Designing a minibinder against a GxxExxY protein from Planctomycetota

An arginine on one of the target's helices is the landmark of this site, with three aromatic side chains of the starting binder gathered around it. The target is a GxxExxY protein from Planctomycetota, and the binder has 64 residues in three helices. All structures here are predictions, and effects on binding are estimated by scoring the modelled interfaces, with nothing measured.

Target sequence: MHENNHSPRGRRSVPLSDLDPALTEISRRVIGCAIETHKELGPGYPIDIYRKALMHELKHEEISHETDKPFKVEFDGEEIGTVTADMYVGDRFLLKLLADSNEVDGGARSELRATLRAADLELGLIINFGQRRLKDGLVRVLNPDALRDDDEYEEEDEHEYAAQAGEE

Starting binder: DEYVELFMEHHMTGTPDEQREQLALSEEALLAELERQGSSPETIERFMREYREFRRRVEARIAQ

The two are predicted to dock like this:
Amino acid sequence: MHENNHSPRGRRSVPLSDLDPALTEISRRVIGCAIETHKELGPGYPIDIYRKALMHELKHEEISHETDKPFKVEFDGEEIGTVTADMYVGDRFLLKLLADSNEVDGGARSELRATLRAADLELGLIINFGQRRLKDGLVRVLNPDALRDDDEYEEEDEHEYAAQAGEE
Amino acid sequence: DEYVELFMEHHMTGTPDEQREQLALSEEALLAELERQGSSPETIERFMREYREFRRRVEARIAQ
């Protein structure tokens, strides 16, 4: 009854947007920093410029972060390599940073999702500073394994917001 | 306002009432985090004031 795992009976225990409020708040603050970075610089610089500017904004906002954070990848219980997150924020949130004039593609989403799986973390954000509007360069990525108990999106959560914004 | 637009696209789902609840929970989480990390009263006041202003703008959009 109350203790059983989620059932697909119309009681969804956690929709995607009901992530831990602390995690949602970290994401909100990071987006604010990304907006300021993009507003100050505009598109066209190499990614290293945006990474350093974003770090400056995060420090100003007192948001802890690490760059180039490695995570181990295991296969059958053995470490077989590492993957690296461009930035690891607040001990809970991963970023993939791009400065590309093209839109974020499925490869970038798949890479960040894989890194989230290796890190056993719930949420990451792709930030492509190369777009004229920052809005067009932000892509949220979820790790189904970290959300599996309460999340019906496991098959499709690498896709854009369309699945989430389906309500009108 | 680009910040509000992006926040709603990335963090807001559900009915307007559910969205308002999400905003309230996020406000509580922000305050709790600032207190936990020992932020000065002046820092807390500034961040919470900025959050409440942001929250008002989001709620205005929810009401539309």
């Amino acid at each position: 009854m109350h203790e059983n795992n989620h059932s697909p009976r119309g009681r969804r225990s956690v929709p995607l947007s009901d992530l831990d409020p602390a995690l949602t708040e970290i994401s909100r603050r990071v987006i604010g920093c990304a907006i300021e970075t993009h507003k100050e610089l505009g598109p066209g610089y190499p990614i290293d410029i945006y990474r350093k500017a974003l770090m400056h904004e995060l420090k100003h906002e007192e948001i802890s972060h690490e760059t180039d954070k490695p995570f181990k990848v295991e296969f059958d219980g053995e470490e077989i390599g590492t993957v690296t997150a461009d930035m690891y924020v607040g001990d809970r949130f991963l970023l993939k940073l791009l400065a590309d004039s093209n839109e974020v593609d499925g490869g970038a989403r798949s890479e960040l999702r894989a890194t989230l799986r290796a890190a056993d973390l719930e949420l990451g954000l792709i930030i492509n500073f190369g777009q004229r509007r920052l809005k067009d360069g932000l892509v949220r990525v979820l790790n189904p394994d970290a959300l599996r108990d309460d999340d019906e999106y496991e098959e499709e959560d690498e896709h854009e917001y369309a699945a989430q914004a389906g309500e009108e | 306002d680009e910040y509000v637009e992006l926040f709603m696209e990335h963090h807001m789902t559900g009915t307007p009432d559910e969205q308002r609840e999400q905003l309230a929970l996020s406000e509580e989480a922000l305050l709790a985090e600032l207190e936990r990390q020992g932020s000065s009263p002046e820092t807390i006041e500034r961040f919470m004031r900025e959050y409440r202003e942001f929250r008002r703008r989001v709620e205005a959009r929810i009401a539309q």

The arginine is target Arg28, and its aromatic partners are binder Tyr3, Phe7 and Phe54, joined by a fourth, Tyr51. The binder's first helix also covers target Ile31, Ile35 and Leu138, while its second lies along target Pro21, Ala22, Glu25 and Arg29. Each round makes one mutation in the working design, meaning the best design so far, and is compared with it.

1. Gly14Glu gives a predicted loss. Binder Gly14 lies in the loop after the first helix and has no steady contact with the target, and with glutamate there the binder can no longer be placed reliably. Contacts do not explain this, though the loop may need the backbone freedom of glycine. Gly14 stays.

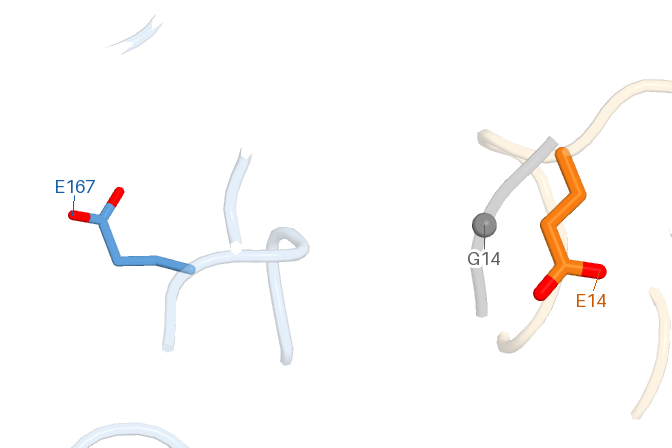
Gly14Glu is shown with the old residue in gray, the new side chain in orange and target Glu167 in blue. These views use one predicted model apiece and draw its polar contacts as dashes; the text follows the consensus of the predictions, so the two can differ.

2. Gln37Phe leaves predicted binding about the same. The glutamine, on the binder's second helix, only grazes target Glu62, whereas the phenylalanine rests against target Glu62, Ile63 and Ser64, and the binder shifts position. More contact at one residue need not improve the interface as a whole, and the mutation is dropped.

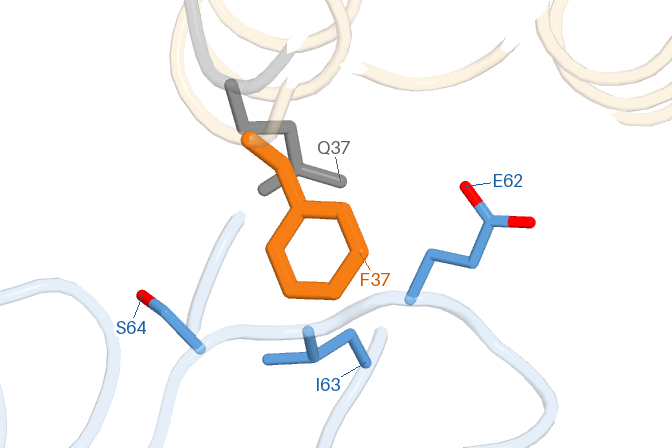
Gln37Phe is shown beside target Glu62, Ile63 and Ser64, with the old binder laid onto the new pose.

3. His11Tyr makes no real difference to the prediction. On the binder's first helix, the histidine touches target Ser27 and Ile31 and hydrogen-bonds to the serine. Tyrosine keeps that bond and the Ile31 contact, and also reaches target Leu16 and Arg140. Further contacts appear elsewhere, including a salt bridge from binder Arg46 to target Glu62, but they bring no net benefit. The working design keeps histidine.

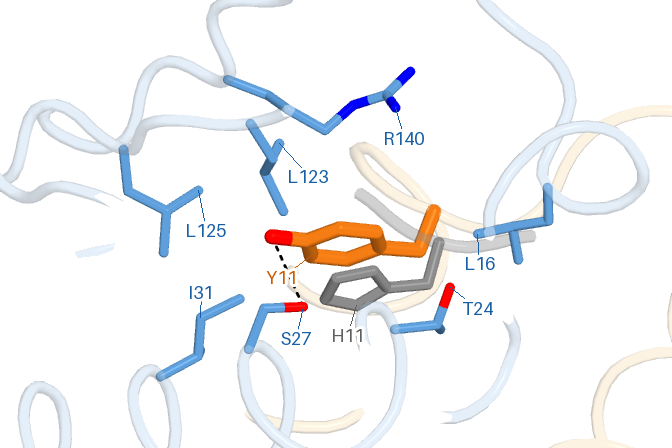
His11Tyr is shown among target residues including Leu16, Ser27, Ile31 and Arg140.

4. With Glu5Gln, the result is a predicted loss. Binder Glu5, in the first helix, makes no lasting contact with the target, yet replacing it leaves the position of the binder uncertain. Its negative charge may stabilize the start of the helix or favor the approach to a positive surface, but no contact shows this. The starting sequence remains the working design.

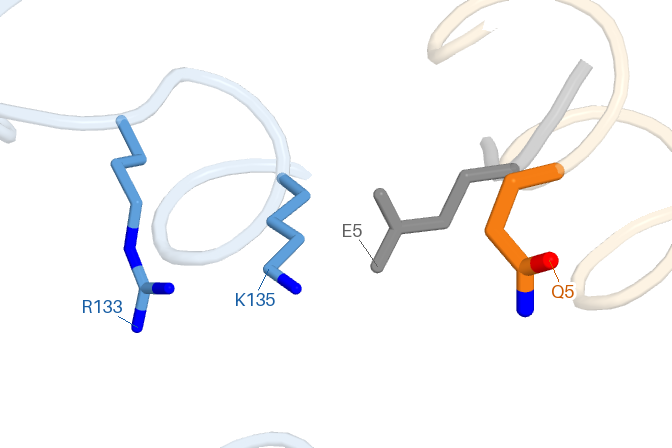
Glu5Gln is shown with target Arg133 and Lys135.

5. Ser26Met brings a large predicted gain. The small serine on the binder's second helix scarcely reaches target Thr24 and Glu25. Methionine lies against both, and against target Pro21 and Arg28 as well. Binder Phe7 also picks up target Thr24, and binder Glu2 picks up target Ile35. The long, flexible, nonpolar side chain probably fills a gap, using the carbon-rich parts of polar residues as a packing surface. Met26 enters the working design.

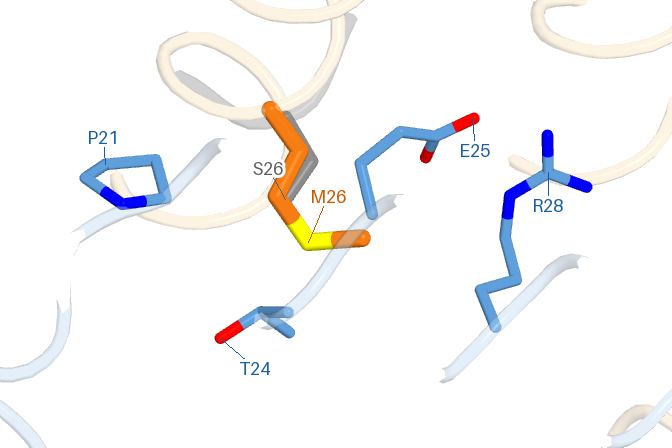
Ser26Met is shown with target Pro21, Thr24, Glu25 and Arg28.

6. His11Ser is about neutral in the prediction. In the working design, binder His11 now sits against target Thr24 and Ser27 and still hydrogen-bonds to Ser27. Serine gives up that bond and only brushes its neighbors, which suggests that the histidine adds little overall. The mutation is not kept.

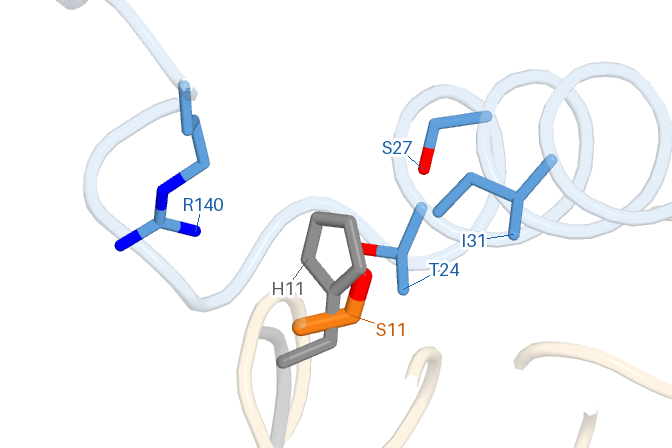
His11Ser is shown with target Thr24, Ser27, Ile31 and Arg140.

7. Leu30Arg produces a predicted gain. Like the leucine, arginine at this second-helix position lies along target Glu25 and Arg29, but it adds a salt bridge to Glu25. Binder Glu50 also forms a salt bridge with target Arg28 and is no longer close to the like charge of target Glu61. These changes seem to outweigh the cost of placing a positive group near target Arg28 and Arg29. Arg30 is carried forward with Met26.

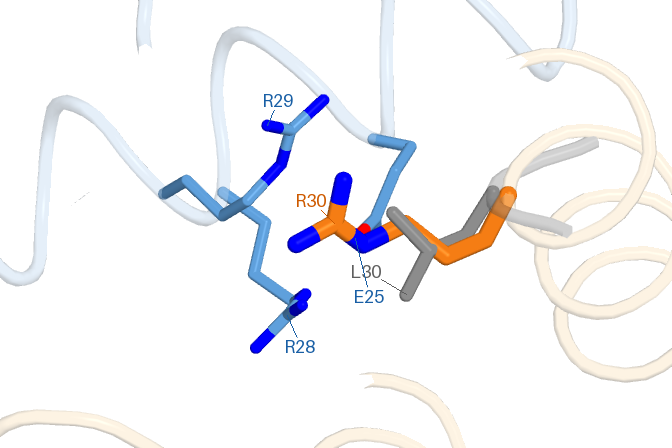
Leu30Arg is shown with target Glu25, Arg28 and Arg29.

8. Phe7Ala causes a large predicted loss. The ring on the binder's first helix covers target Thr24 and Arg28, while alanine hardly reaches the arginine. Other contacts go too, including the hydrogen bond from binder Tyr3 to the backbone of target Arg28 and the salt bridge from binder Arg30 to target Glu25. The ring likely both supplies packing and holds its neighbors in place, and Phe7 is retained.

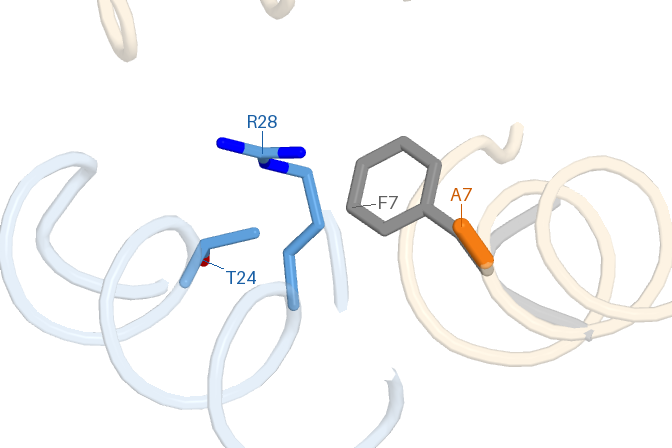
Phe7Ala is shown with target Thr24 and Arg28.

9. For Arg30Gly, the predicted loss is large. Glycine offers neither the salt bridge to target Glu25 nor the packing against target Glu25 and Arg29 that both leucine and arginine provide. The bridge between binder Glu50 and target Arg28 also disappears. Glycine tends to destabilize helices, which may add to the damage. Arg30 stays.

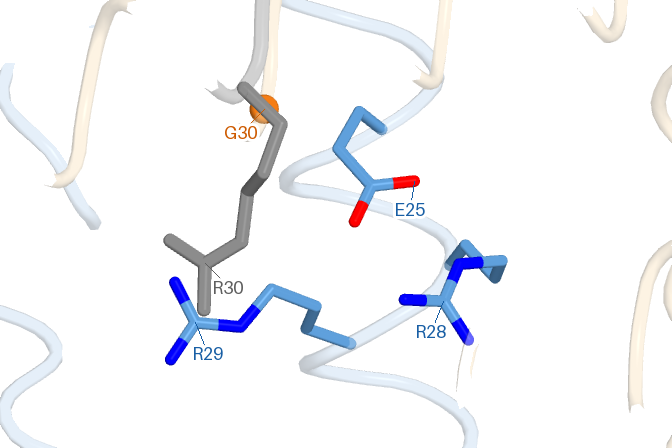
Arg30Gly is shown with target Glu25, Arg28 and Arg29.

10. Ala29Asn leads to a large predicted loss. Either residue touches target Pro21 and Ala22, but with asparagine the neighbors on the binder's second helix lose contacts: Leu25 with target Pro21, Met26 with target Arg28, and Arg30 with target Arg29. A plausible reading is that the larger, polar side chain keeps the two helices from seating closely. The working design keeps alanine.

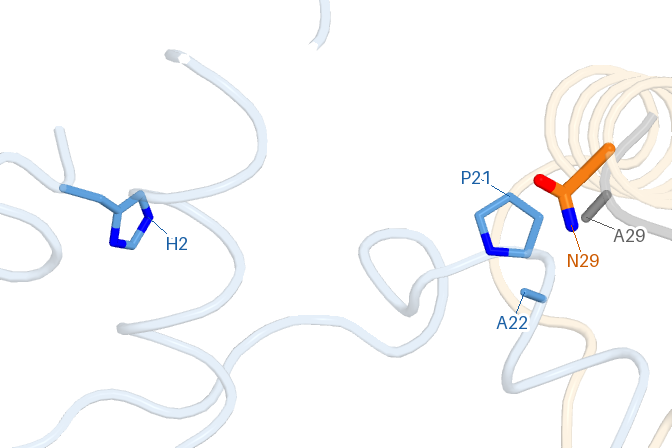
Ala29Asn is shown with target His2, Pro21 and Ala22.

11. Gln22Ala comes out as a large predicted loss. Binder Gln22, on the second helix, has only a glancing contact with target Thr24. Alanine instead touches target Leu16, while binder Thr13 loses its own contact with that leucine. So modest an exchange does not readily explain the size of the loss. The mutation is discarded.

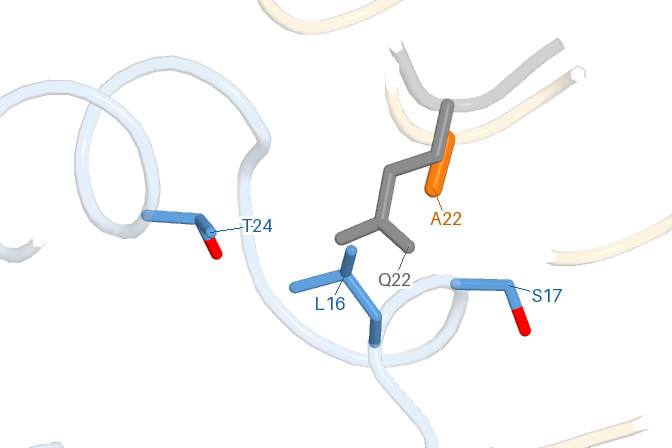
Gln22Ala is shown with target Leu16, Ser17 and Thr24.

12. Gln22Gly also gives a large predicted loss. Glycine has no stable contact with the target, binder Thr13 again leaves target Leu16, and binder Arg30 loses both its salt bridge to target Glu25 and its packing against target Arg29. Since helix-friendly alanine fares badly too, glycine's flexibility is unlikely to be the whole story. The glutamine side chain may support the local arrangement of the binder, and it stays.

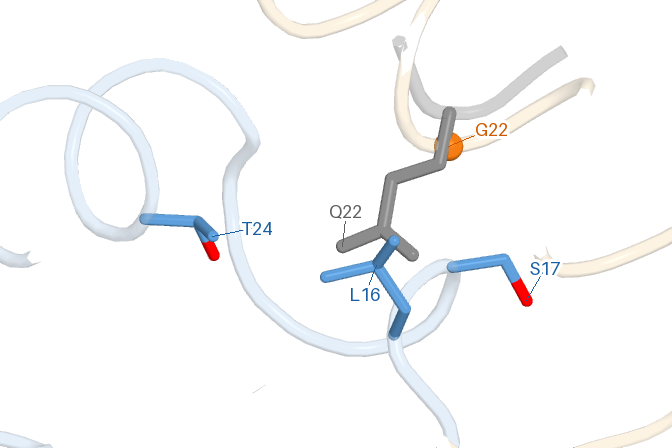
Gln22Gly is shown with target Leu16, Ser17 and Thr24.

13. His11Phe yields a predicted gain. Phenylalanine gives up the hydrogen bond to target Ser27 but still touches target Thr24 and Ser27, and adds target Leu19, Ile31, Leu123 and Arg140. Binder Glu2 loses its contact with target Ile35. This partly hydrophobic pocket appears to favor a large, wholly nonpolar ring: serine is too small to fill it, and histidine and tyrosine carry polar groups that may be costly to bury. Tyrosine was tested on an earlier working design, however, so that comparison is imperfect. Phe11 is carried forward.

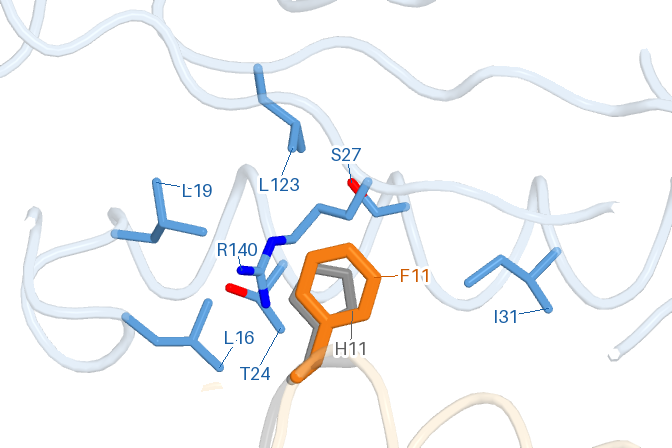
His11Phe is shown among target residues including Leu19, Thr24, Ser27, Ile31, Leu123 and Arg140.

14. Phe54Tyr results in a large predicted loss. Both rings, on the binder's third helix, lie against target Arg28, and the only contact lost is between binder Tyr3 and target Ile31. The added hydroxyl may disturb the aromatic cluster around the arginine, although the contacts explain little of the effect. Phe54 remains.

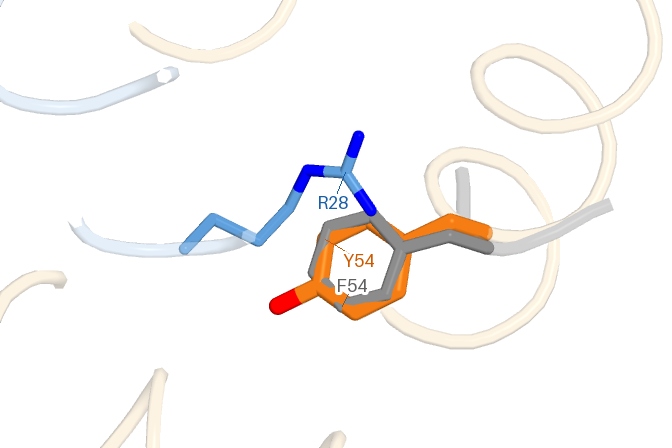
Phe54Tyr is shown with target Arg28.

15. After Glu2Met, predicted binding is essentially unchanged. The glutamate at the start of the binder's first helix only skims target Ile35, Arg133, Leu134 and Lys135. Methionine settles against Ile35 and Lys135, and binder Phe11 gains target Leu125. Packing at this end of the helix may be too exposed to matter much, and Glu2 is kept.

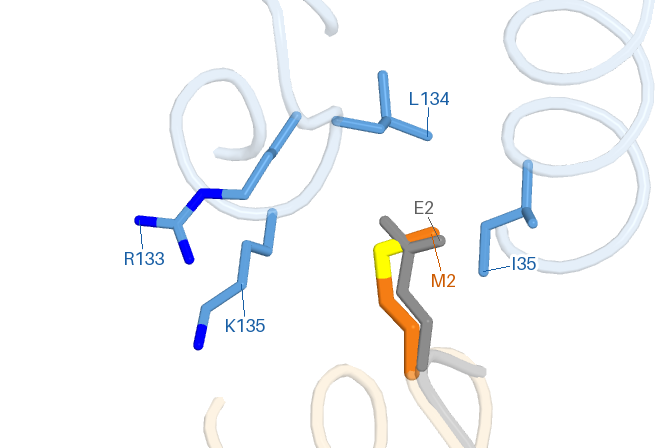
Glu2Met is shown with target Ile35, Arg133, Leu134 and Lys135.

16. Thr13Ser shows neither a predicted gain nor a loss. The threonine in the binder's loop rests on target Leu16 and Ser17, while serine makes only faint contact with target Val14, and binder Phe11 again gains target Leu125. The loop's packing thus seems dispensable, which makes its disruption a weak explanation for rounds 11 and 12. The working design keeps Thr13.

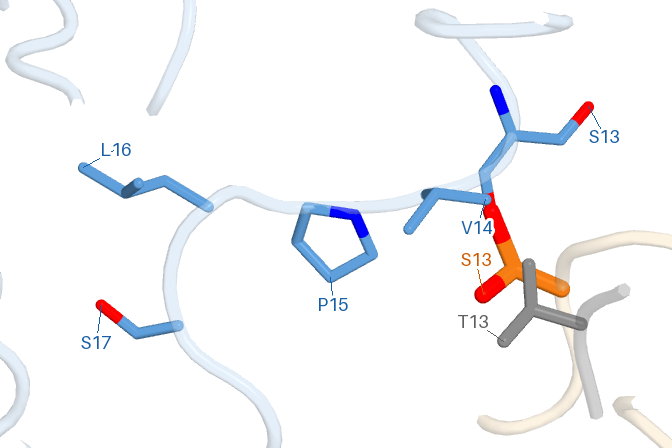
Thr13Ser is shown with target Ser13, Val14, Pro15, Leu16 and Ser17.

The best design overall is His11Phe/Ser26Met/Leu30Arg. It shows a large predicted gain over the start, and its interface is modelled with confidence.

Final binder: DEYVELFMEHFMTGTPDEQREQLALMEEARLAELERQGSSPETIERFMREYREFRRRVEARIAQ

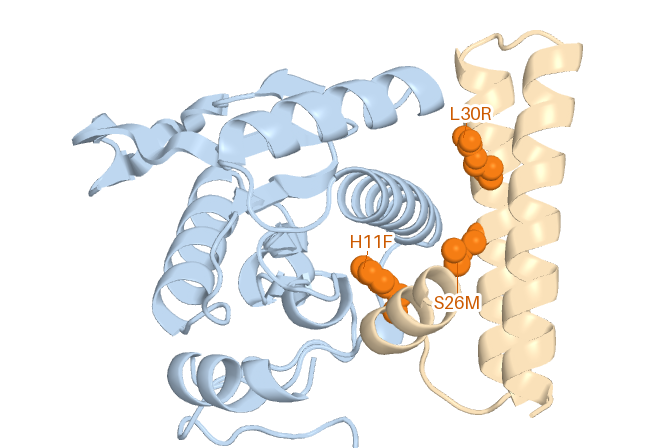
The whole final complex is shown with the target in pale blue, the binder in pale orange and the side chains that differ from the start as orange spheres.

The predictions favor a binder that surrounds target Arg28 and fills the nonpolar spaces beside it. Binder Tyr3, Phe7, Tyr51 and Phe54 supply the rings around that arginine, with hydrogen bonds from Tyr3 and a salt bridge from Glu50. Binder position 26 does best with a long nonpolar side chain spanning target Pro21 to Arg28, position 11 with a nonpolar ring reaching target Leu19, Ile31 and Leu123, and position 30 with a long positive side chain paired with target Glu25. Binder Leu6 and His10 cover target Leu138, but like Tyr3, Glu50 and Tyr51 they are untested, so their importance is inferred from contacts alone.

The predictions disfavor stripping the side chains from binder Phe7 or Arg30, adding a hydroxyl to Phe54, and replacing the small Ala29 with asparagine. They also favor keeping binder Glu5, Gly14 and Gln22, even though these make little or no contact with the target. Extra packing at binder positions 2 and 37 brings no predicted benefit, as the gains all come along the target helix that carries Arg28.